Editing a minibinder against a DUF559 domain-containing protein

A site that mixes exposed aromatic rings with charged side chains and open backbone groups poses a chemical problem: a binder must cover the greasy parts without stranding the polar ones away from water. Here that site lay on the DUF559 domain-containing protein of Branchiibius sp. NY16-3462-2, and the binder had 86 residues.

Target sequence: MGEAGIAVVAQFVVPGTARWTRDGKGYRTDFRVVGTRVLVEFDGATKYDEPGALWREKLREDRIRSLGWIVVRLTWSDLFHGRAAAKVRAALAMAS

Starting binder: QRRRPGGSFWELLSPAQRARIRRILRERSPGLSREEIERRLERLSQMPPKRFIAIALRVEAAQPPDGTEDERLFRVLERADEVLAQ

Predicted complex (target, then binder):
Amino acid sequence: MGEAGIAVVAQFVVPGTARWTRDGKGYRTDFRVVGTRVLVEFDGATKYDEPGALWREKLREDRIRSLGWIVVRLTWSDLFHGRAAAKVRAALAMAS
Amino acid sequence: QRRRPGGSFWELLSPAQRARIRRILRERSPGLSREEIERRLERLSQMPPKRFIAIALRVEAAQPPDGTEDERLFRVLERADEVLAQ
Repeated sequence: MGEAGIAVVAQFVVPGTARWTRDGKGYRTDFRVVGTRVLVEFDGATKYDEPGALWREKLREDRIRSLGWIVVRLTWSDLFHGRAAAKVRAALAMAS
Repeated sequence: QRRRPGGSFWELLSPAQRARIRRILRERSPGLSREEIERRLERLSQMPPKRFIAIALRVEAAQPPDGTEDERLFRVLERADEVLAQ
């Protein structure tokens, strides 16, 4: 039987990112795996049709990674084919 | 302007994924009436996408890695419905 699950904190604000946000609140991520540097972001079928939206997201991700975080992006395919936990575990192995 | 982009979980799915979910619920819930299956679909159709993702991660990580992909997805759907019914 696997562990009681991957323990996550929802809506985790990455420390040290306040200065990069307009409101000073820092970059909020979908989840952090508790006790680790692994963040989980859902990359659904969200459109980036605003001018500069894709560039801003790439910049945000680069900044988060520059602070030592590992970012795992999950898609609907990952969820519907049961690959989500395996992807997170692979990232956890890399962080160790 | 506080509405979720793209709406509910259901609105973000392709027609093929919606059809798959309906088929899975029908096939793996033989004791449920047609009315109860539709009620489950209605509740699931209103779930925020990130809430579904959190449930999916918890369910997948807590289950043994056996069963078909449909069986594993059914367990996620079942847990999501249980949460919404509370």

All structures and binding effects were computed, so they are presumably fair guesses, but none was measured.

In the starting model, binder residues clustered around the target's Trp76 and Phe80, while the binder's third helix ran from target Asp30 and Phe31 toward Ala84 and Arg89. Each round edited the baseline, meaning the best binder so far.

Round 1 changed leucine 12 to phenylalanine and arginine 20 to tyrosine. The loop leucine had rested on target Trp76, and the first-helix arginine had hydrogen-bonded to the backbone of target Phe80. The predicted verdict was neutral, and the baseline stayed. Each new ring met the same partner, so added surface may have offset the lost bond.

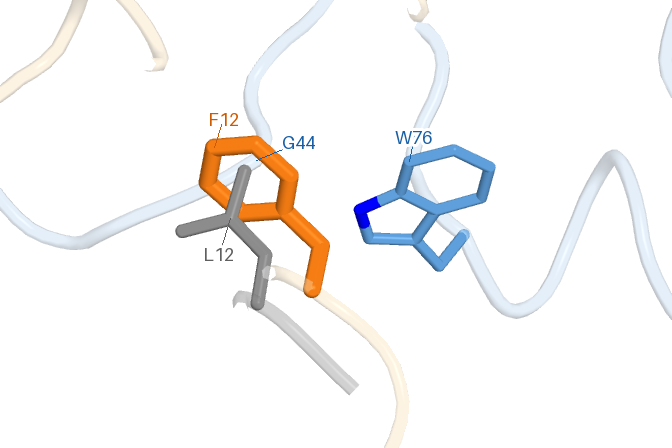
Leucine 12 to phenylalanine, with the old side chain gray, the new one orange, and target Gly44 and Trp76 blue. Throughout, dashed lines are the polar contacts of just the one model drawn; some don't hold up in repeat predictions, and the text doesn't count them.

Round 2 changed leucine 12 to glutamine, beside target Trp76, and arginine 34 to alanine, in the second helix with no lasting target contact. The pair went down as a predicted improvement and became the baseline. Binder Gln12 both lay against Trp76 and hydrogen-bonded to it. That plausibly suited a ring with a polar NH, although neither edit was tested alone.

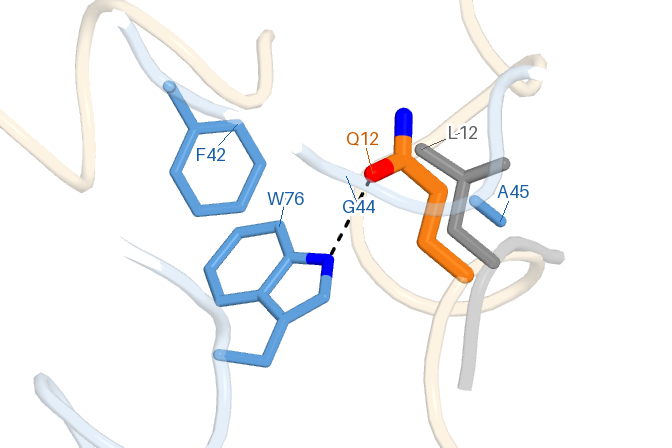
Leucine 12 to glutamine, near target Phe42, Gly44 and Trp76.

Round 3 changed lysine 50 to proline and alanine 61 to isoleucine, both in the third helix. The lysine had touched target Phe31 and formed a salt bridge with Asp30; the alanine had met target Gly5, Ile6 and Arg89. Relative to the baseline, the edits weakened the predicted association and were dropped. Binder Ile61 touched target Ile6 and Ala85, while the proline only grazed Phe31, so lost contact at position 50 may have contributed.

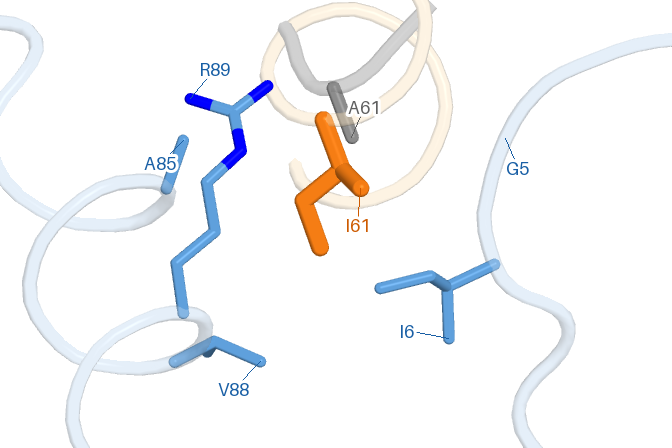
Alanine 61 to isoleucine, near target Ile6, Ala85 and Arg89.

Round 4 changed glutamine 17 to leucine, isoleucine 21 to methionine and leucine 73 to isoleucine. All had touched target Phe80 from the first or fourth helix. The computed verdict was a loss, and the baseline held. All still reached Phe80, and binder Leu17 added target Trp76, so the contacts did not explain the result.

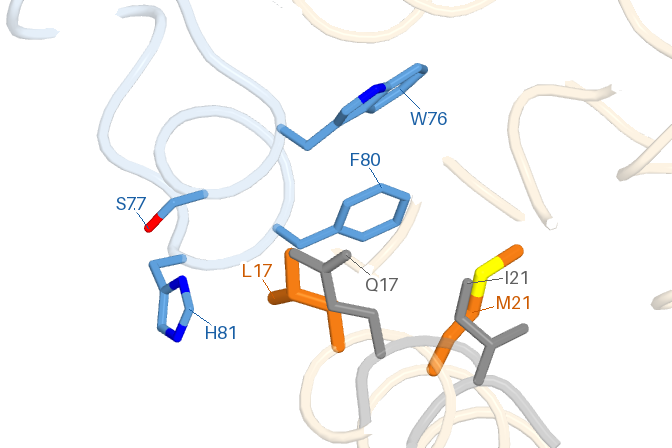
Glutamine 17 to leucine and isoleucine 21 to methionine, near target Trp76, Phe80 and His81.

Round 5 changed glutamine 12 to aspartate and glutamate 60 to aspartate. The glutamine had bonded to target Trp76, and the third-helix glutamate to the backbone of target Ala84 and Ala85. This was a predicted regression and was discarded. The hydrogen bonds to Trp76 and Ala84 disappeared. Carboxylates suit the free NH groups at the start of a helix, and binder Asp60 was perhaps too short to reach them fully.

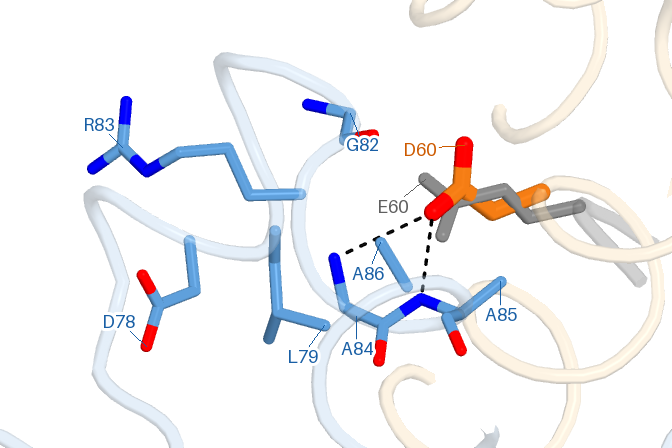
Glutamate 60 to aspartate, near target Gly82, Ala84 and Ala85.

Round 6 changed glutamine 1 to serine, arginine 3 to leucine and lysine 50 to glutamine. In the binder's N-terminal tail, Gln1 had lacked a regular partner and Arg3 had touched target Thr46 and Tyr48; the lysine had paired with target Asp30. The edits strengthened the modelled association and were carried forward. The serine now bonded to Asp30, the leucine covered target Asp30, Phe31 and Phe42, and the new glutamine met target Ala10 and Phe31. Binder Arg2 also gained target Phe42, Tyr48 and Glu57. Seating the tail on this aromatic patch probably outweighed the lysine's lost salt bridge.

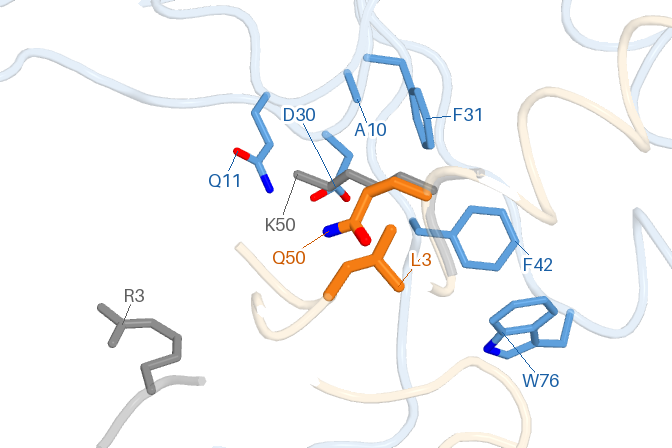
Arginine 3 to leucine and lysine 50 to glutamine, with the old binder overlaid on the new pose, near target Ala10, Asp30, Phe31 and Phe42.

Round 7 changed glutamine 12 to leucine and glutamine 50 to lysine. The former had touched target Trp76, without a hydrogen bond in this baseline, and the latter target Ala10 and Phe31. The prediction returned a loss, so both glutamines stayed. The leucine still met Trp76, but the lysine reclaimed target Asp30 and the tail shed contacts, suggesting competition for that aspartate.

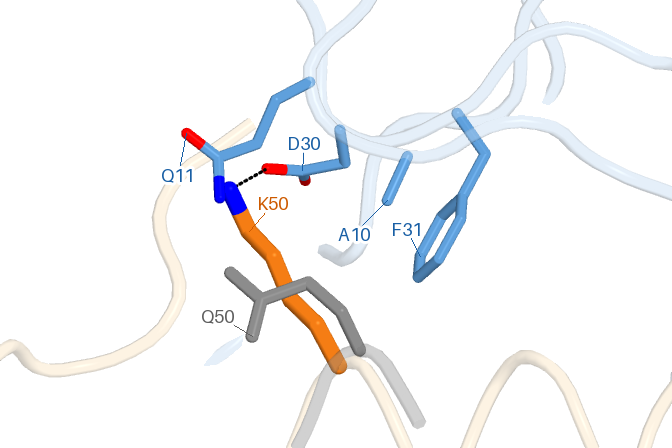
Glutamine 50 to lysine, near target Ala10, Asp30 and Phe31.

Round 8 changed glutamine 12 to valine, beside target Trp76, and isoleucine 53 to serine. From the third helix, the isoleucine had nestled among target Phe31, Phe42, Trp76 and Leu79. The result was a large predicted regression, and it was rejected. The valine kept Trp76, but the serine reached only Phe42 and Leu79, and the binder shifted. A small polar group probably left this hydrophobic hollow underfilled.

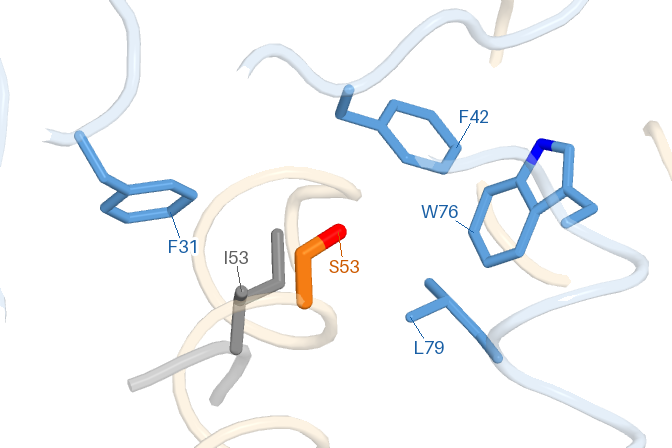
Isoleucine 53 to serine, among target Phe31, Phe42, Trp76 and Leu79.

Round 9 changed proline 49 to alanine, where the third helix touched target Trp76, and isoleucine 53 to valine, in the same hollow. The predicted association hardly altered, and the baseline stood. Both replacements kept their partners, suggesting that a smaller branched hydrocarbon could still fill the space.

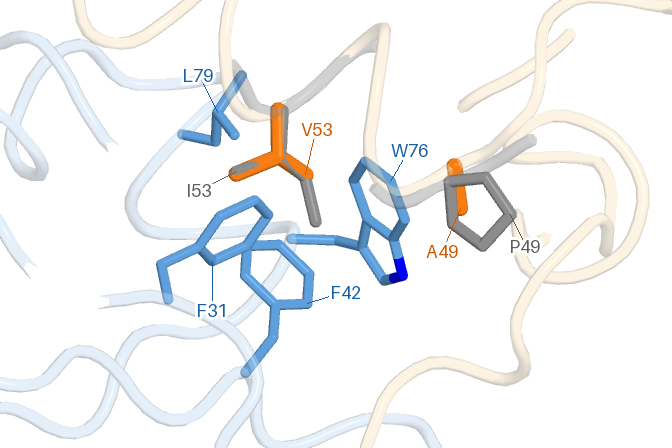
Isoleucine 53 to valine and proline 49 to alanine, with target Phe31, Phe42, Trp76 and Leu79.

Round 10 changed serine 1 to histidine, arginine 2 to tryptophan and glutamine 12 to isoleucine. On the target, the serine had bonded to Asp30, the arginine had formed salt bridges with Asp43 and Glu57, and the glutamine had touched Trp76. The computed verdict was a loss, and nothing was kept. The histidine bonded to Asp30 and Glu57, the tryptophan covered target Phe42, Thr46 and Tyr48, and the isoleucine stayed on Trp76. The salt bridges vanished, but so much changed that the cause was unclear.

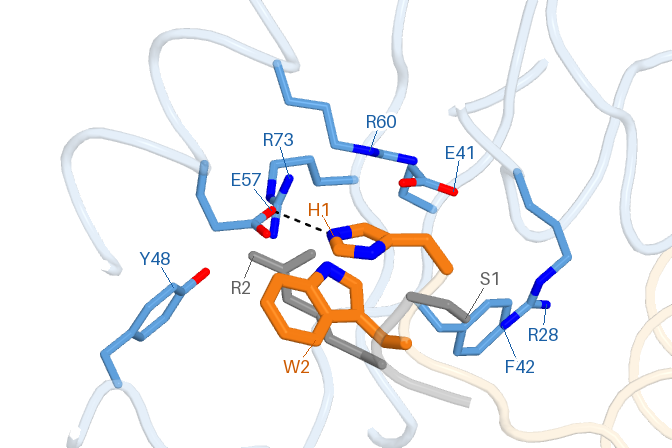
Arginine 2 to tryptophan and serine 1 to histidine, near target Phe42, Tyr48, Glu57 and Arg60.

Round 11 changed glutamine 17 to tyrosine, phenylalanine 52 to isoleucine and isoleucine 53 to tyrosine. The glutamine had touched target Phe80, the phenylalanine both Trp76 and Phe80, and the isoleucine the hollow. A large predicted regression left the baseline in place. Binder Tyr17 gained target Trp76, binder Ile52 lost target Phe80, and binder Tyr53 bonded to the target backbone at Thr75 and Trp76. The binder moved and its tail loosened, perhaps because tyrosine overfilled the hollow.

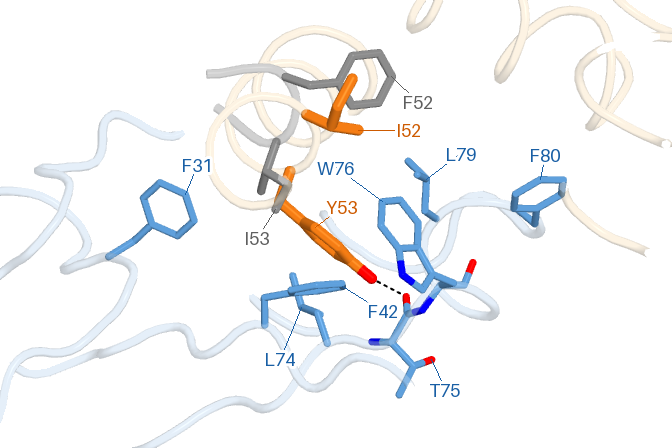
Isoleucine 53 to tyrosine and phenylalanine 52 to isoleucine, near target Phe31, Phe42, Thr75 and Trp76.

Round 12 changed alanine 56 to glutamine and alanine 61 to phenylalanine. These third-helix residues had respectively brushed target Leu79 and rested on target Gly5 and Ile6. The edits greatly weakened the modelled association and were dropped. The glutamine bonded to Leu79's backbone and the ring reached target Val88 and Leu92, yet binder Arg2, Leu3 and Ile53 each lost aromatic contact. Together, the larger side chains may have disturbed packing elsewhere.

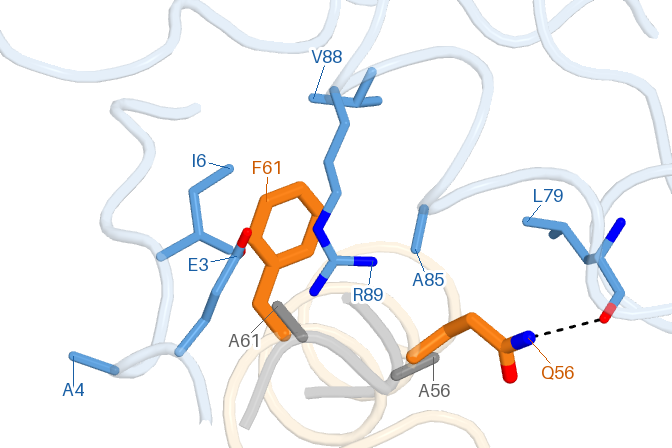
Alanine 61 to phenylalanine and alanine 56 to glutamine, near target Ile6, Leu79, Val88 and Arg89.

Round 13 changed arginine 2 to tryptophan, alanine 54 to valine and glutamate 60 to glutamine. On the target, the arginine had paired with Asp43 and Glu57, the alanine had skimmed Val8, and the glutamate had bonded to the backbone from Arg83 to Ala85. The predicted verdict was a loss, so the baseline remained. The tryptophan made a backbone bond with target Phe42, the valine met target Phe31, and the glutamine bonded to target Leu79's backbone instead. Removing the carboxylate may have contributed.

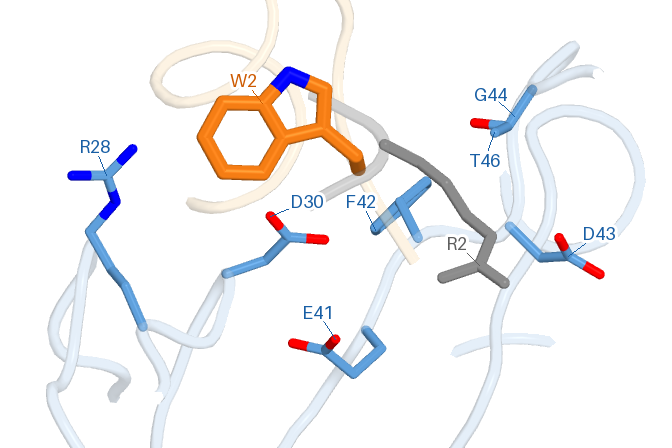
Arginine 2 to tryptophan, near target Asp30, Phe42 and Asp43.

Round 14 changed arginine 2 to tyrosine, isoleucine 21 to valine and alanine 61 to tyrosine. Their target partners had included Glu57, Phe80 and Ile6, respectively. This registered as essentially no predicted change and was not adopted. Binder Tyr2 lay on target Tyr48, the valine kept Phe80, and binder Tyr61 extended to target Val88 and Leu92. That packing may have offset the lost salt bridges and some lost bonds from binder Glu60. Bulk at position 61 was apparently tolerable.

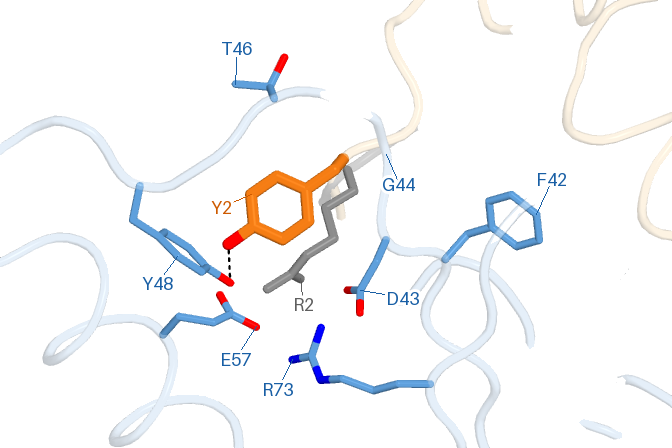
Arginine 2 to tyrosine, near target Asp43, Tyr48 and Glu57.

Round 15 changed isoleucine 21 to threonine, against target Phe80, and glutamine 46 to lysine, in the second helix without a stable target partner. Relative to the baseline, the pair strengthened the predicted association and was kept. The threonine scarcely reached Phe80 and the lysine found no partner, so the contacts offered no explanation.

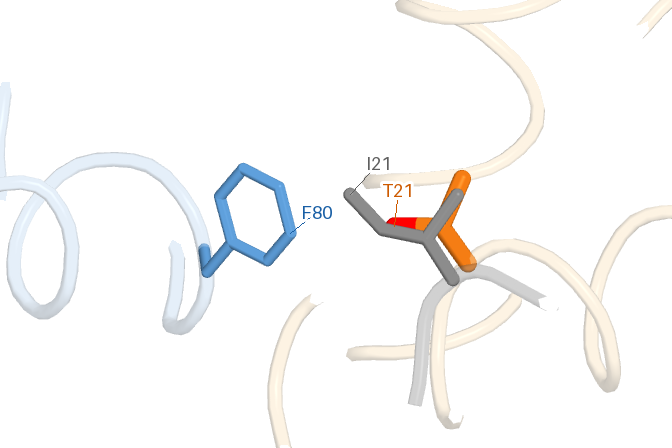
Isoleucine 21 to threonine, beside target Phe80.

Round 16 changed alanine 61 to glycine, glutamine 63 to alanine and aspartate 66 to serine. Binder Ala61 had touched target Gly5, Ile6 and Arg89, while the two loop residues had made no lasting contact. The computed verdict was neutral, and the baseline stayed. The glycine kept only its backbone bond to Arg89, perhaps compensated by a backbone bond between binder Ala63 and target Gly2 and by new contacts from binder Leu57.

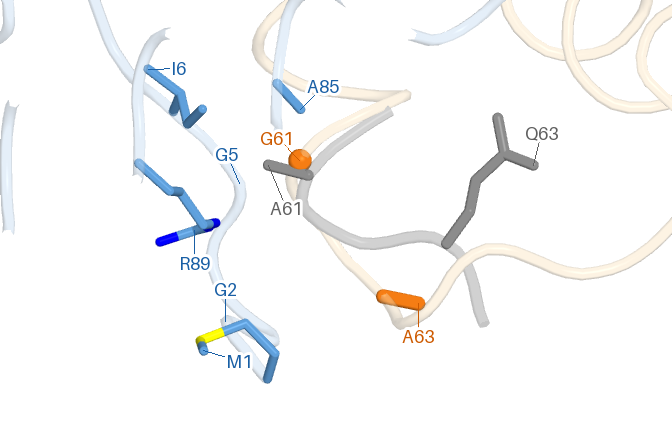
Alanine 61 to glycine and glutamine 63 to alanine, near target Gly2, Ile6 and Arg89.

The best design came from round 15 and carried Ser1, Leu3, Gln12, Thr21, Ala34, Lys46 and Gln50. It was predicted to bind far better than the start, with a confidently modelled interface.

Final binder: SRLRPGGSFWEQLSPAQRARTRRILRERSPGLSAEEIERRLERLSKMPPQRFIAIALRVEAAQPPDGTEDERLFRVLERADEVLAQ

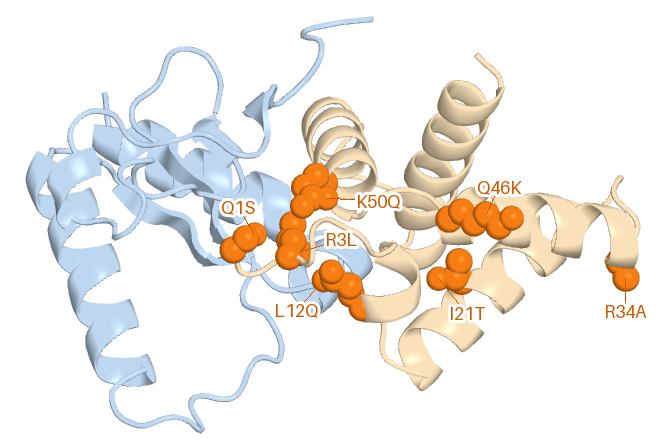
The final complex, with the target pale blue, the binder pale orange, and side chains that differ from the start as orange spheres.

Overall, the predictions favored a medium, branched hydrophobe at binder position 53, either isoleucine or valine, among target Phe31, Phe42, Trp76 and Leu79. They favored a tail with Ser1 bonding to target Asp30 and Leu3 covering the neighboring rings, alongside an uncharged Gln50. Target Trp76 and Phe80 stayed enclosed by binder residues including Phe9, Leu13, Phe52 and Leu73, with glutamine preferred at positions 12 and 17. Binder Glu60 supplied a long acidic side chain for the target backbone from Arg83 to Ala85, while binder positions 2 and 61 allowed some variety.

The predictions went most strongly against designs with serine or tyrosine at position 53, or with Gln56 and Phe61 together. They also disfavored designs that restored Lys50 beside the seated tail, placed tryptophan at position 2, or shortened or neutralized Glu60. Because every round combined edits, these preferences remained inferences.